Q: The target is a SUKH-3 domain containing protein from Streptomycetaceae, with the sequence MTREGRALPDGWTVDRLRAHSGDTRAVALCPDRLVYVEDGSGGDPEPLHPSYVLAFGELCLVDHDGEWYMGSLRDDGSVACWASYGSDLAEAIRSL

The starting antibody Fv, numbered sequentially along its heavy (H:) and light (L:) chains, is VH: QVQLVESGGGLIQPGGSLRLSCAVSGFKLMRFNDTWVRQAPGKGLEWVSVIKLMDKEYYADSVVGRFTISRDNSKNTLYLQMNSLRAEDTAVYYCASYEYTQGSGGKEVYWGQGTLVTVSS VL: DIQMTQSPSTLSASVGDRVTITCRASQSIGNELAWYQQKPGKAPKLLIYDASNLASGVPSRFSGSGSGTEFTLTISSLQPDDFATYYCQQQYDGYKWTFGQGTKVDIK

Predicted structure:
């Protein structure tokens, strides 16, 4: 891990993530990992470069271009994203 | 192609139990909010239950304590366990799955064809 | 709970008519309202999401408007395929859906 594993958006703490999601497992992960958007075409997906990777068990929220993407944390540590949940993190967490 | 197929409906006496299934293909249930919606004969739509992305379960007041929603991600199947059935539970039961996206992208809701539950003496 | 009230409960109309159905929410729901069409023996079909966005494959004669507590579904020129029951549904509550009681559109 080449980056601080506790990177969080302004105004957020791990305690706030846990309280807002109701998930005691909620953590911030190191964003220096493979993160990409799944597609059904079988082509090589382009990687994302998030500032934050927030994990709620096997589900992740990652930021990209002002949006929060929902994805799955894979066994190899990569995050495969499959939906956008808007620009408001609190509201994206409510969708969990 | 997307398909949701409900099964497990039938005729049951009051106080009995049934388990409904909704077998899904074309998308992964674990990535959606998965719901049951029912419709009594000649009546409107009534939301029954939802299981959300982190497996949080919510129920209508009319069924809480009697019905249990669950899903099996390995079988891509949604369930509704219905206990202590009453005549008022007589309805066609639909499964439906949706993504919640705030402020962007099209929202899609996928529906099954329904399965009839009749609770009668 | 957020209650949804539709008006009218039934209406009679002829092919070609402009039809308007209204839905009122008991509290503000922003734009998080869907409209559904349902025919006898069939599952509901999504017409409009987020108050005004036309769902895929839905004819352009359908439109939605409104925000807050007041919402309208409009069919600009009623077609034979449009005789059905229509429901509004709030999507604002993160836990439960609430449907309006329905509006049946009958042939005049």
């Amino acid at each position: 891990m080449t980056r601080e594993g506790r990177a969080l958006p302004d105004g957020w703490t791990v305690d706030r993530l846990r309280a807002h999601s109701g998930d005691t497992r909620a953590v911030a992960l190191c964003p220096d990992r493979l993160v990409y958007v799944e597609d059904g075409s079988g082509g090589d997906p382009e990687p994302l470069h998030p500032s934050y990777v927030l994990a709620f068990g096997e589900l992740c929220l990652v930021d990209h271009d002002g949006e929060w993407y929902m994805g799955s944390l894979r066994d190899d540590g990569s995050v495969a994203c499959w939906a956008s949940y808007g620009s408001d993190l609190a509201e994206a967490i409510r969708s969990l | 192609q997307v398909q949701l197929v409900e099964s497990g409906g039938g005729l049951i006496q009051p106080g009995g139990s049934l388990r409904l299934s909704c077998a899904v293909s074309g998308f992964k249930l674990m990535r959606f909010n998965d719901t049951w919606v029912r419709q009594a004969p000649g009546k409107g739509l009534e939301w029954v239950s939802v299981i959300k992305l982190m497996d949080k379960e919510y129920y209508a007041d009319s069924v809480v304590g009697r019905f249990t929603i669950s899903r099996d991600n390995s079988k891509n199947t949604l369930y509704l366990q219905m206990n202590s059935l009453r005549a008022e539970d007589t309805a066609v039961y639909y499964c439906a799955s949706y993504e919640y996206t705030q402020g962007s992208g099209g929202k899609e809701v996928y529906w099954g064809q329904g399965t009839l539950v009749t609770v009668s003496s | 709970d957020i209650q949804m009230t539709q008006s009218p409960s039934t209406l009679s109309a002829s092919v070609g008519d402009r039809v308007t159905i209204t839905c009122r929410a008991s509290q503000s729901i922003g734009n998080e309202l869907a409209w559904y069409q349902q025919k006898p023996g069939k599952a509901p079909k999504l017409l409009i999401y987020d108050a005004s966005n036309l769902a895929s494959g839905v004819p352009s004669r359908f439109s939605g408007s409104g925000s807050g507590t007041e919402f309208t579904l409009t069919i600009s020129s009623l077609q034979p395929d449009d005789f059905a029951t229509y429901y509004c549904q709030q999507q604002y509550d993160g836990y439960k859906w609430t449907f309006g009681q329905g509006t049946k559109v009958d042939i005049k």

A: All structures and outcomes here are computed predictions, and none comes from an experiment.

Q: The first step changes H:tyrosine 100 to leucine, L:tyrosine 92 to phenylalanine and L:aspartate 93 to threonine. H:Tyr100, in CDR-H3, rests on the target's Ser95, while the CDR-L3 pair makes no lasting contact. What happens?

A: The modelled interaction gets much weaker, and the starting design remains the baseline. The variant has no reliable placement on the target. Losing the ring against Ser95 may matter, but so may either light-chain mutation.

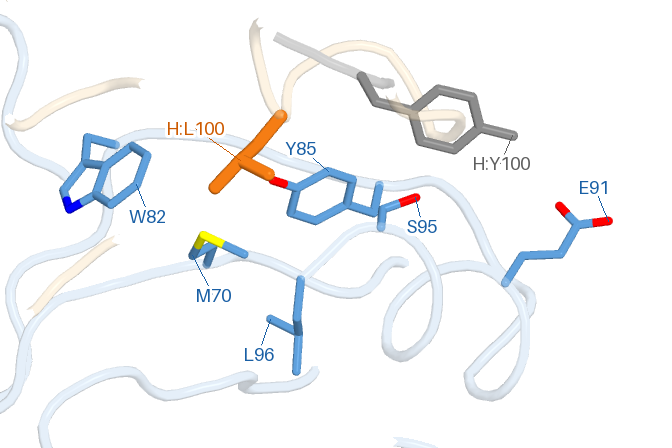
H:tyrosine 100 to leucine near target Ser95, with the old side chain gray, the new one orange and target residues blue. Only one of the repeated predictions is pictured each time, with dashes for its possible hydrogen bonds; the text goes by what most predictions agree on, which may be fewer bonds.

Q: Next come H:arginine 31 to lysine, H:tyrosine 100 to phenylalanine and H:serine 104 to lysine. H:Arg31, in CDR-H1, forms a salt bridge with target Glu38 and lies against Trp82. H:Tyr100 meets Ser95, and H:Ser104 grazes Glu67 and Ser84.

A: These are predicted to weaken binding sharply and are dropped. No dependable pose emerges, so the cause is unclear, although two of the three mutations are chemically mild.

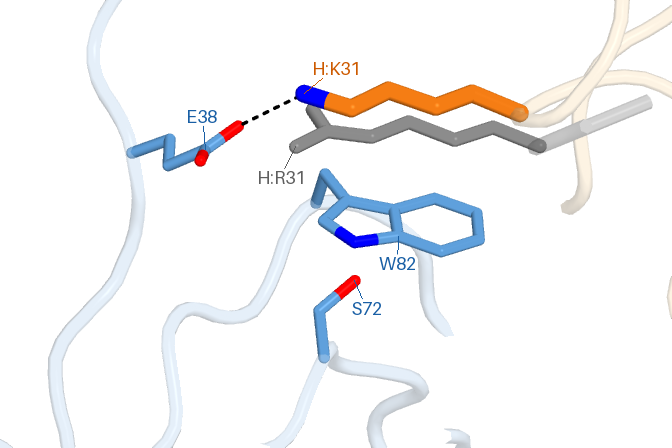
H:arginine 31 to lysine, with target Glu38, Ser72 and Trp82.

Q: What about H:leucine 29 to isoleucine, H:tyrosine 100 to histidine and L:glycine 94 to serine? Only H:Tyr100 has a steady contact, with target Ser95.

A: This step is predicted to strengthen binding and becomes the baseline. H:His100 makes a hydrogen bond involving backbone with Ser95, L:Ser94 brushes target Arg94, and H:Ile29 stays out of contact. A smaller polar ring may suit this end of the target's helix, though the three mutations cannot be separated.

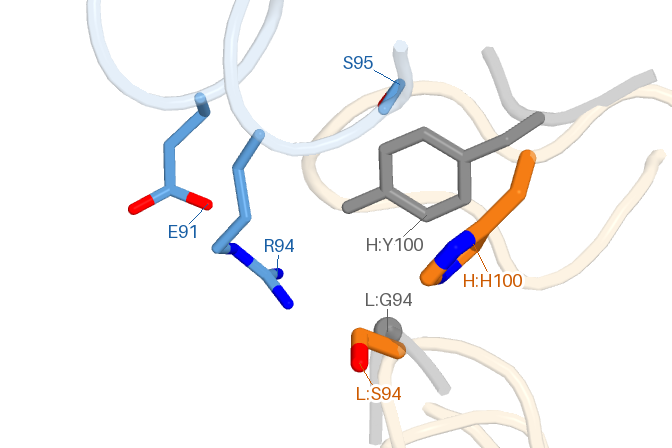
H:tyrosine 100 to histidine and L:glycine 94 to serine, with target Glu91, Arg94 and Ser95.

Q: Now take H:arginine 31 to phenylalanine, H:lysine 52 to tyrosine and L:tyrosine 92 to threonine. H:Arg31 holds target Glu38 and Trp82. H:Lys52, in CDR-H2, skims Arg94, Ser95 and Leu96, and L:Tyr92 skims Arg94.

A: The set is predicted to destabilize the complex severely and is discarded. The pose is uncertain, but phenylalanine cannot form a salt bridge with Glu38, which plausibly contributes.

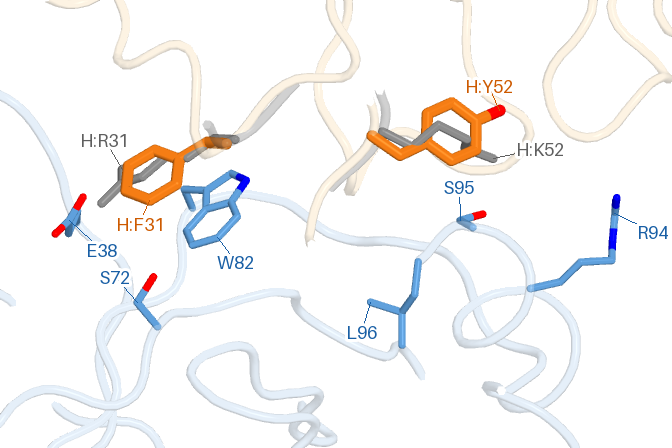
H:arginine 31 to phenylalanine and H:lysine 52 to tyrosine, laid onto the baseline pose near target Glu38, Trp82 and Leu96.

Q: How about H:lysine 52 to phenylalanine, H:lysine 56 to arginine and H:glutamate 99 to aspartate? All three touch the target lightly: H:Lys52 at Arg94 through Leu96, H:Lys56 at Ser21 and Leu96, and H:Glu99 at Trp82, Ala83 and Tyr85.

A: The baseline stays, because the modelled interaction gets far weaker. There is no trustworthy pose to explain why. Both variants with a ring at H:52 fare poorly, so it may fit badly there, but neither tests it alone.

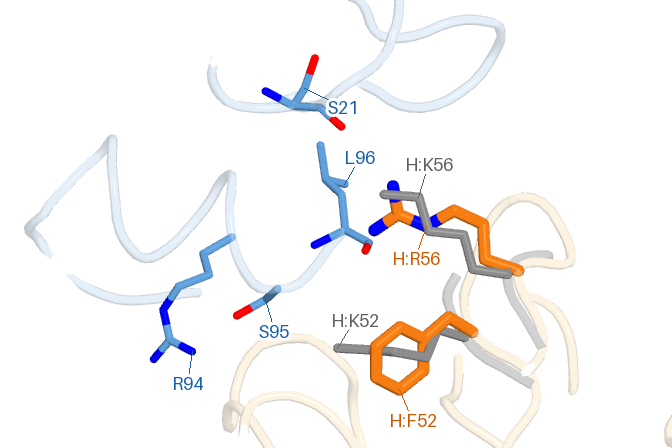
H:lysine 56 to arginine and H:lysine 52 to phenylalanine, laid onto the baseline pose near target Ser21 and Leu96.

Q: Consider H:methionine 54 to threonine, H:glutamine 102 to isoleucine and L:serine 94 to leucine. H:Met54 lies on target Leu96, H:Gln102 lies on Glu91, and L:Ser94 just reaches Arg94.

A: Predicted binding is about unchanged, so the baseline is kept. H:Thr54 still meets Leu96, and L:Leu94 settles against Arg94. H:Ile102 leaves Glu91 and only grazes Ser84, Tyr85 and Gly86. Elsewhere, H:Lys52 bonds to the backbone of Ser95, H:His100 gains Tyr85, and H:Leu53 trades Tyr85 for Leu59. The gains and losses may simply cancel.

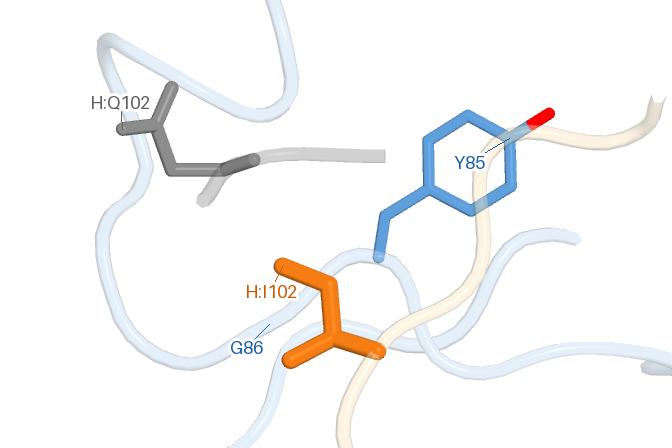
H:glutamine 102 to isoleucine near target Tyr85 and Gly86, with the old binder laid onto the new pose.

Q: Then come H:arginine 31 to lysine, H:glutamine 102 to isoleucine and H:glycine 103 to tyrosine. H:Arg31 contacts target Glu38 and Trp82, H:Gln102 contacts Glu91, and H:Gly103 has no steady partner.

A: Together they are predicted to strengthen binding greatly, giving a new baseline. The pose shifts. H:Ile102 nestles among Val37, Tyr69, Cys81, Trp82 and Ala83, and its backbone hydrogen-bonds to that of Trp82. H:Tyr103 covers Val37, Glu38 and Asp39 and bonds to the backbone of Glu38. H:Lys31 keeps the old contacts and adds a hydrogen bond involving backbone with Trp82. H:Met54 also gains Phe56, while H:Glu99 presses on Ala83 and bonds to Tyr85.

Burying isoleucine in a largely hydrophobic patch probably helps. Yet H:Lys31 and H:Ile102 each appear earlier without a gain, so the credit belongs to the combination.

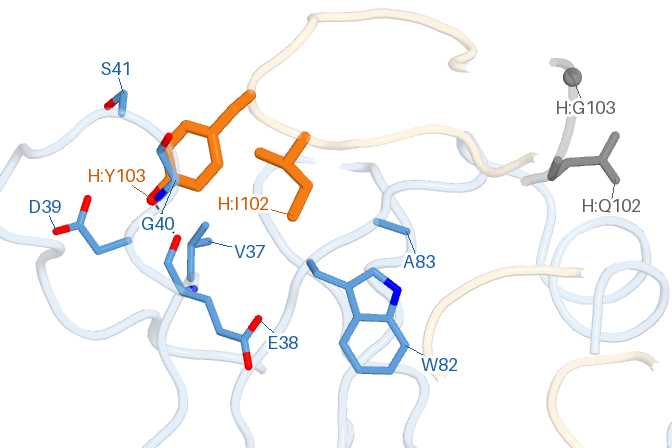
H:glutamine 102 to isoleucine and H:glycine 103 to tyrosine near target Val37, Glu38 and Trp82, with the old binder laid onto the new pose.

Q: What follows from H:lysine 56 to arginine, H:glutamate 99 to aspartate and L:serine 94 to asparagine? H:Lys56 bonds to the backbone of target Ser21, H:Glu99 lies on Ala83 and Tyr85 and bonds to the latter, and L:Ser94 brushes Arg94.

A: A much weaker modelled interaction follows, and none is kept. H:Arg56 bonds to the backbones of both Ser21 and Gly22, and L:Asn94 rests on Arg94. H:Asp99 keeps Tyr85 but loses Ala83, perhaps because it is one carbon shorter. These contacts hardly explain so large a drop.

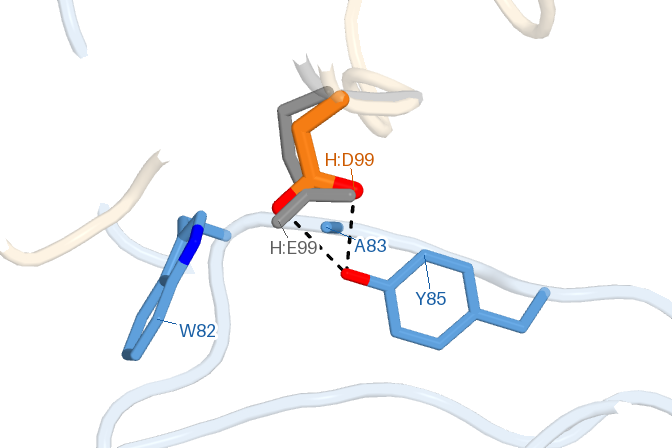
H:glutamate 99 to aspartate, with target Trp82, Ala83 and Tyr85.

Q: Next are H:lysine 31 to tyrosine, H:methionine 54 to threonine and H:isoleucine 102 to leucine. H:Lys31 holds target Glu38 and Trp82, H:Met54 touches Ser21, Asp23, Phe56 and Leu96, and H:Ile102 fills the patch around Val37 and Trp82.

A: They are predicted to destabilize the complex badly and are set aside. No convincing pose is found. Losing the charge facing Glu38, shortening H:54 and moving the branch point at H:102 could each be costly.

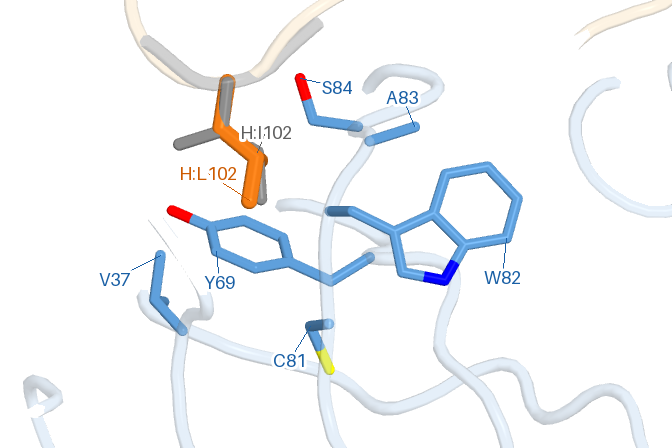
H:isoleucine 102 to leucine, with target Val37, Tyr69 and Cys81 through Ser84.

Q: And H:lysine 52 to alanine, L:tyrosine 92 to phenylalanine and L:serine 94 to glycine? H:Lys52 leans on target Leu96, L:Tyr92 has a hydrogen bond involving backbone with Arg94, and L:Ser94 grazes Arg94.

A: The modelled interaction gets far weaker, leaving the baseline in place. The variant cannot be positioned with confidence. Each mutation removes atoms near the target's C-terminal end, which may loosen the fit there.

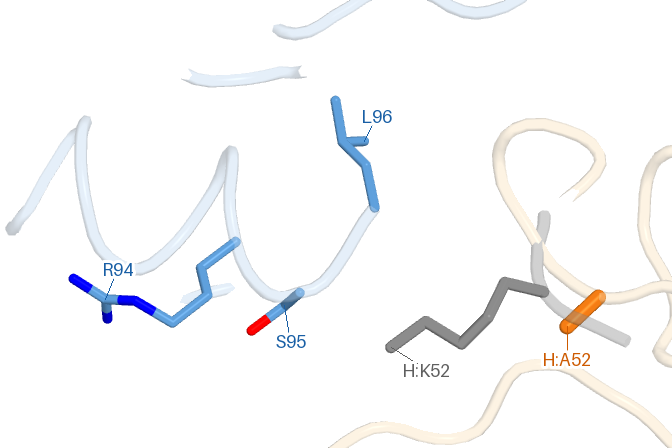
H:lysine 52 to alanine, with target Arg94, Ser95 and Leu96.

Q: Take H:leucine 53 to aspartate, H:tyrosine 103 to glutamine and L:tyrosine 92 to histidine. H:Leu53 sits against target Met70 and Leu96, H:Tyr103 spans Val37 through Asp39, and L:Tyr92 bonds with Arg94.

A: This combination is predicted to weaken binding heavily and is not adopted. The pose is unresolved. A carboxylate between two hydrophobic side chains is a likely liability, since burying a charge means stripping away its water.

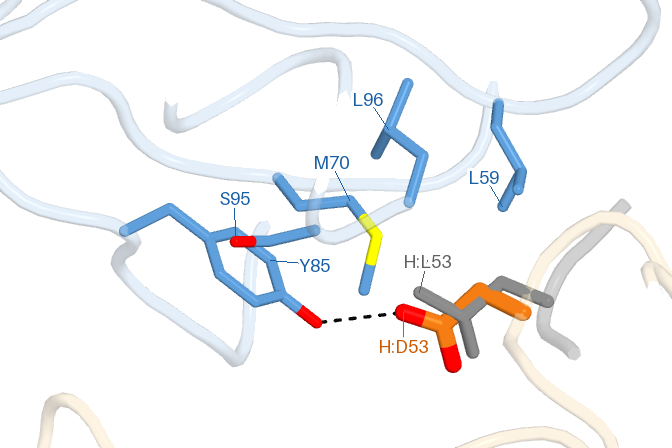
H:leucine 53 to aspartate, with target Leu59, Met70, Tyr85 and Leu96.

Q: What of H:asparagine 33 to tyrosine, H:leucine 53 to lysine and L:tyrosine 92 to alanine? H:Asn33 skims target Ser95, H:Leu53 meets Met70 and Leu96, and L:Tyr92 bonds with Arg94.

A: They are predicted to destabilize the complex greatly, so the baseline holds. H:Tyr33 rests on Ser95 and bonds to the backbones of Arg94 and Ser95. H:Lys53 retains the leucine's partners and also bonds to the Ser95 backbone, while L:Ala92 loses contact. However, the pose shifts, breaking the H:Lys31 bond to Trp82, the H:Glu99 contact with Ala83 and a backbone bond between H:His100 and Ser84. New bonds at the helix apparently fail to repay these losses along the strand.

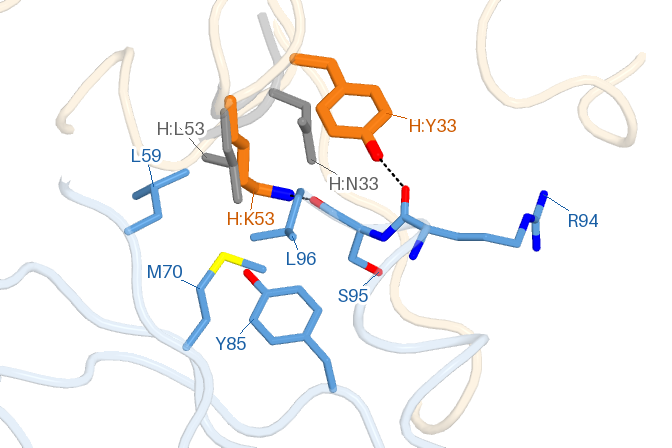
H:leucine 53 to lysine and H:asparagine 33 to tyrosine, with target Met70, Arg94, Ser95 and Leu96.

Q: Now L:glutamine 91 to glutamate, alone. This CDR-L3 residue has no steady contact with the target.

A: The mutation is predicted to stabilize the complex and joins the baseline. L:Glu91 makes no steady contact either, so the contacts do not explain the gain. An effect on loop shape or longer-range electrostatics is possible.

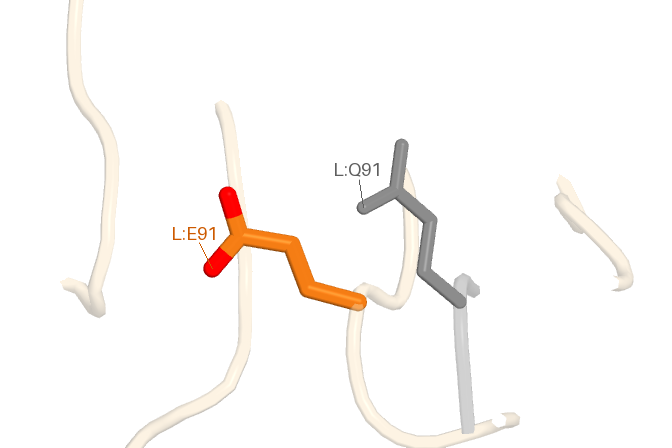
L:glutamine 91 to glutamate, with no target residue close enough to draw.

Q: How do H:lysine 56 to proline, H:isoleucine 102 to proline and H:tyrosine 103 to aspartate fare? H:Lys56 bonds to target Ser21. H:Ile102 fills its patch, now including Ser84, and pairs with the Trp82 backbone. In this baseline H:Tyr103 only grazes Ser41.

A: The modelled interaction gets much weaker, and they are dropped. No reliable pose remains. Proline restricts the backbone and lacks an amide hydrogen, so it may disrupt the pairing with Trp82.

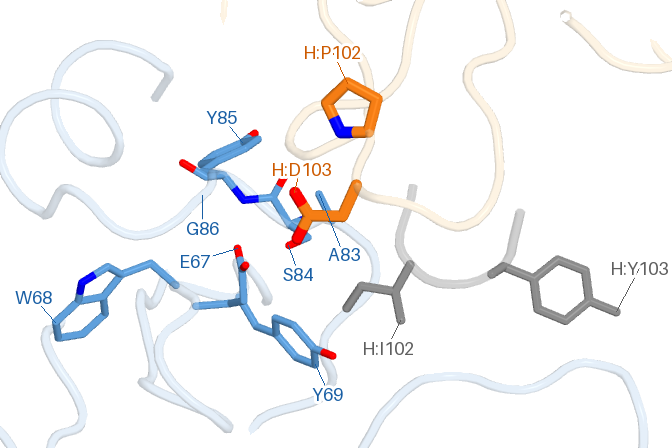
H:isoleucine 102 to proline and H:tyrosine 103 to aspartate, laid onto the baseline pose near target Tyr69, Ala83 and Ser84.

Q: Consider H:threonine 101 to serine, H:isoleucine 102 to phenylalanine and H:tyrosine 103 to phenylalanine. H:Thr101 brushes target Trp82 and Ala83, H:Ile102 occupies the patch beside them, and H:Tyr103 brushes Ser41.

A: These are predicted to weaken binding by a wide margin and are not kept. H:Ser101 keeps the light contacts, and H:Phe103 lies on Asp39. H:Phe102 touches the same residues as isoleucine but loses the backbone bond to Trp82. The H:His100 bond to Ser84 and the H:Glu99 contact with Ala83 also go. The bulkier ring may hold the loop away from the strand.

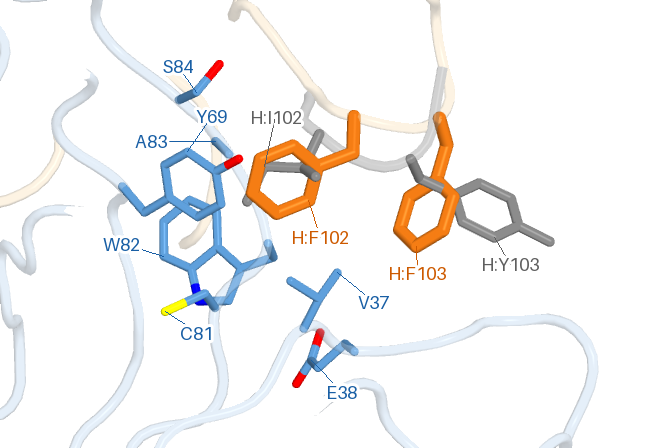
H:isoleucine 102 to phenylalanine and H:tyrosine 103 to phenylalanine, with target Val37, Tyr69, Trp82 and Ser84.

Q: And H:leucine 53 to isoleucine, H:methionine 54 to phenylalanine and H:isoleucine 102 to tyrosine? H:Leu53 touches target Met70 and Leu96, H:Met54 touches Asp23, Phe56 and Leu96, and H:Ile102 sits in the Trp82 patch.

A: The set is predicted to destabilize the complex severely, and the baseline stands. Without a credible pose the reason is uncertain, but both hydrophobic sites may be sensitive to side-chain shape.

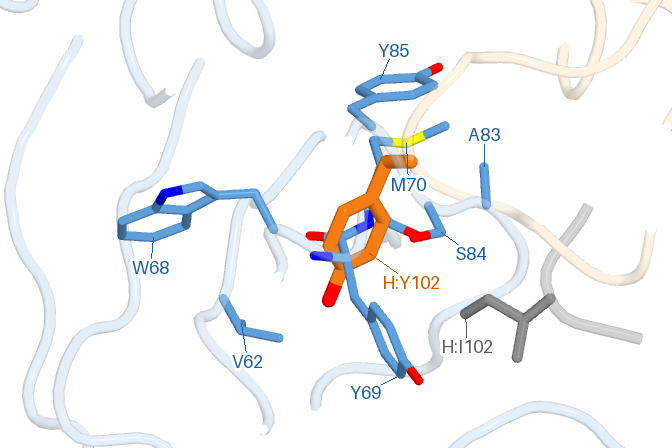
H:isoleucine 102 to tyrosine, laid onto the baseline pose near target Tyr69, Ala83 and Ser84.

Q: Which design is best overall?

A: It is the one carrying H:Ile29, H:Lys31, H:His100, H:Ile102, H:Tyr103, L:Glu91 and L:Ser94. It has a confidently modelled interface and is predicted to bind far more strongly than the start. Its sequence is VH: QVQLVESGGGLIQPGGSLRLSCAVSGFKIMKFNDTWVRQAPGKGLEWVSVIKLMDKEYYADSVVGRFTISRDNSKNTLYLQMNSLRAEDTAVYYCASYEHTIYSGGKEVYWGQGTLVTVSS VL: DIQMTQSPSTLSASVGDRVTITCRASQSIGNELAWYQQKPGKAPKLLIYDASNLASGVPSRFSGSGSGTEFTLTISSLQPDDFATYYCQQEYDSYKWTFGQGTKVDIK

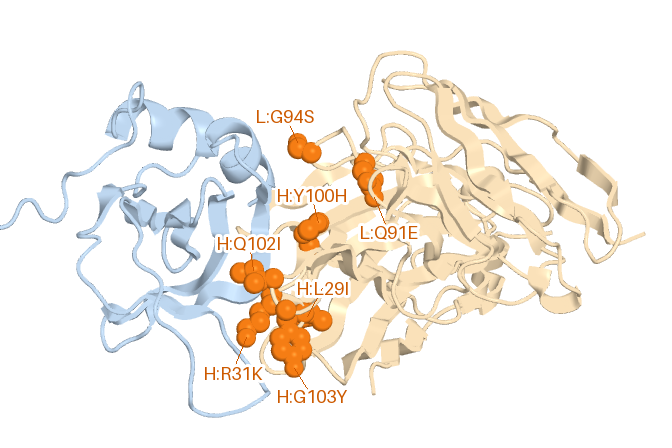
The final complex, with the target pale blue, the binder pale orange and side chains that differ from the start as orange spheres.

Q: What does this target want from a binder?

A: The predictions favor a CDR-H3 lying close along the target's strand from Cys81 to Tyr85. Isoleucine at H:102 fills the patch by Val37 and Tyr69, its backbone pairs with Trp82, and the H:His100 backbone pairs with Ser84. Glutamate at H:99 reaches both Ala83 and Tyr85, while a positive side chain at H:31 meets Glu38.

In CDR-H2, they favor leucine at H:53 and methionine at H:54 against target Met70, Phe56 and Leu96, flanked by lysines at H:52 and H:56 that reach Leu96 and the Ser21 backbone. The light chain has a smaller role: L:Ser94 rests on target Arg94, and L:Glu91 is favored without a steady contact. L:Glu32 remains near the target's Glu91, a possible repulsion that is untested.

The predictions disfavor variants with rings at H:31, H:52 or H:102, proline at H:102, or a charge at H:53, though each comes alongside other mutations. They also suggest avoiding new contacts that come at the cost of backbone pairing with the strand.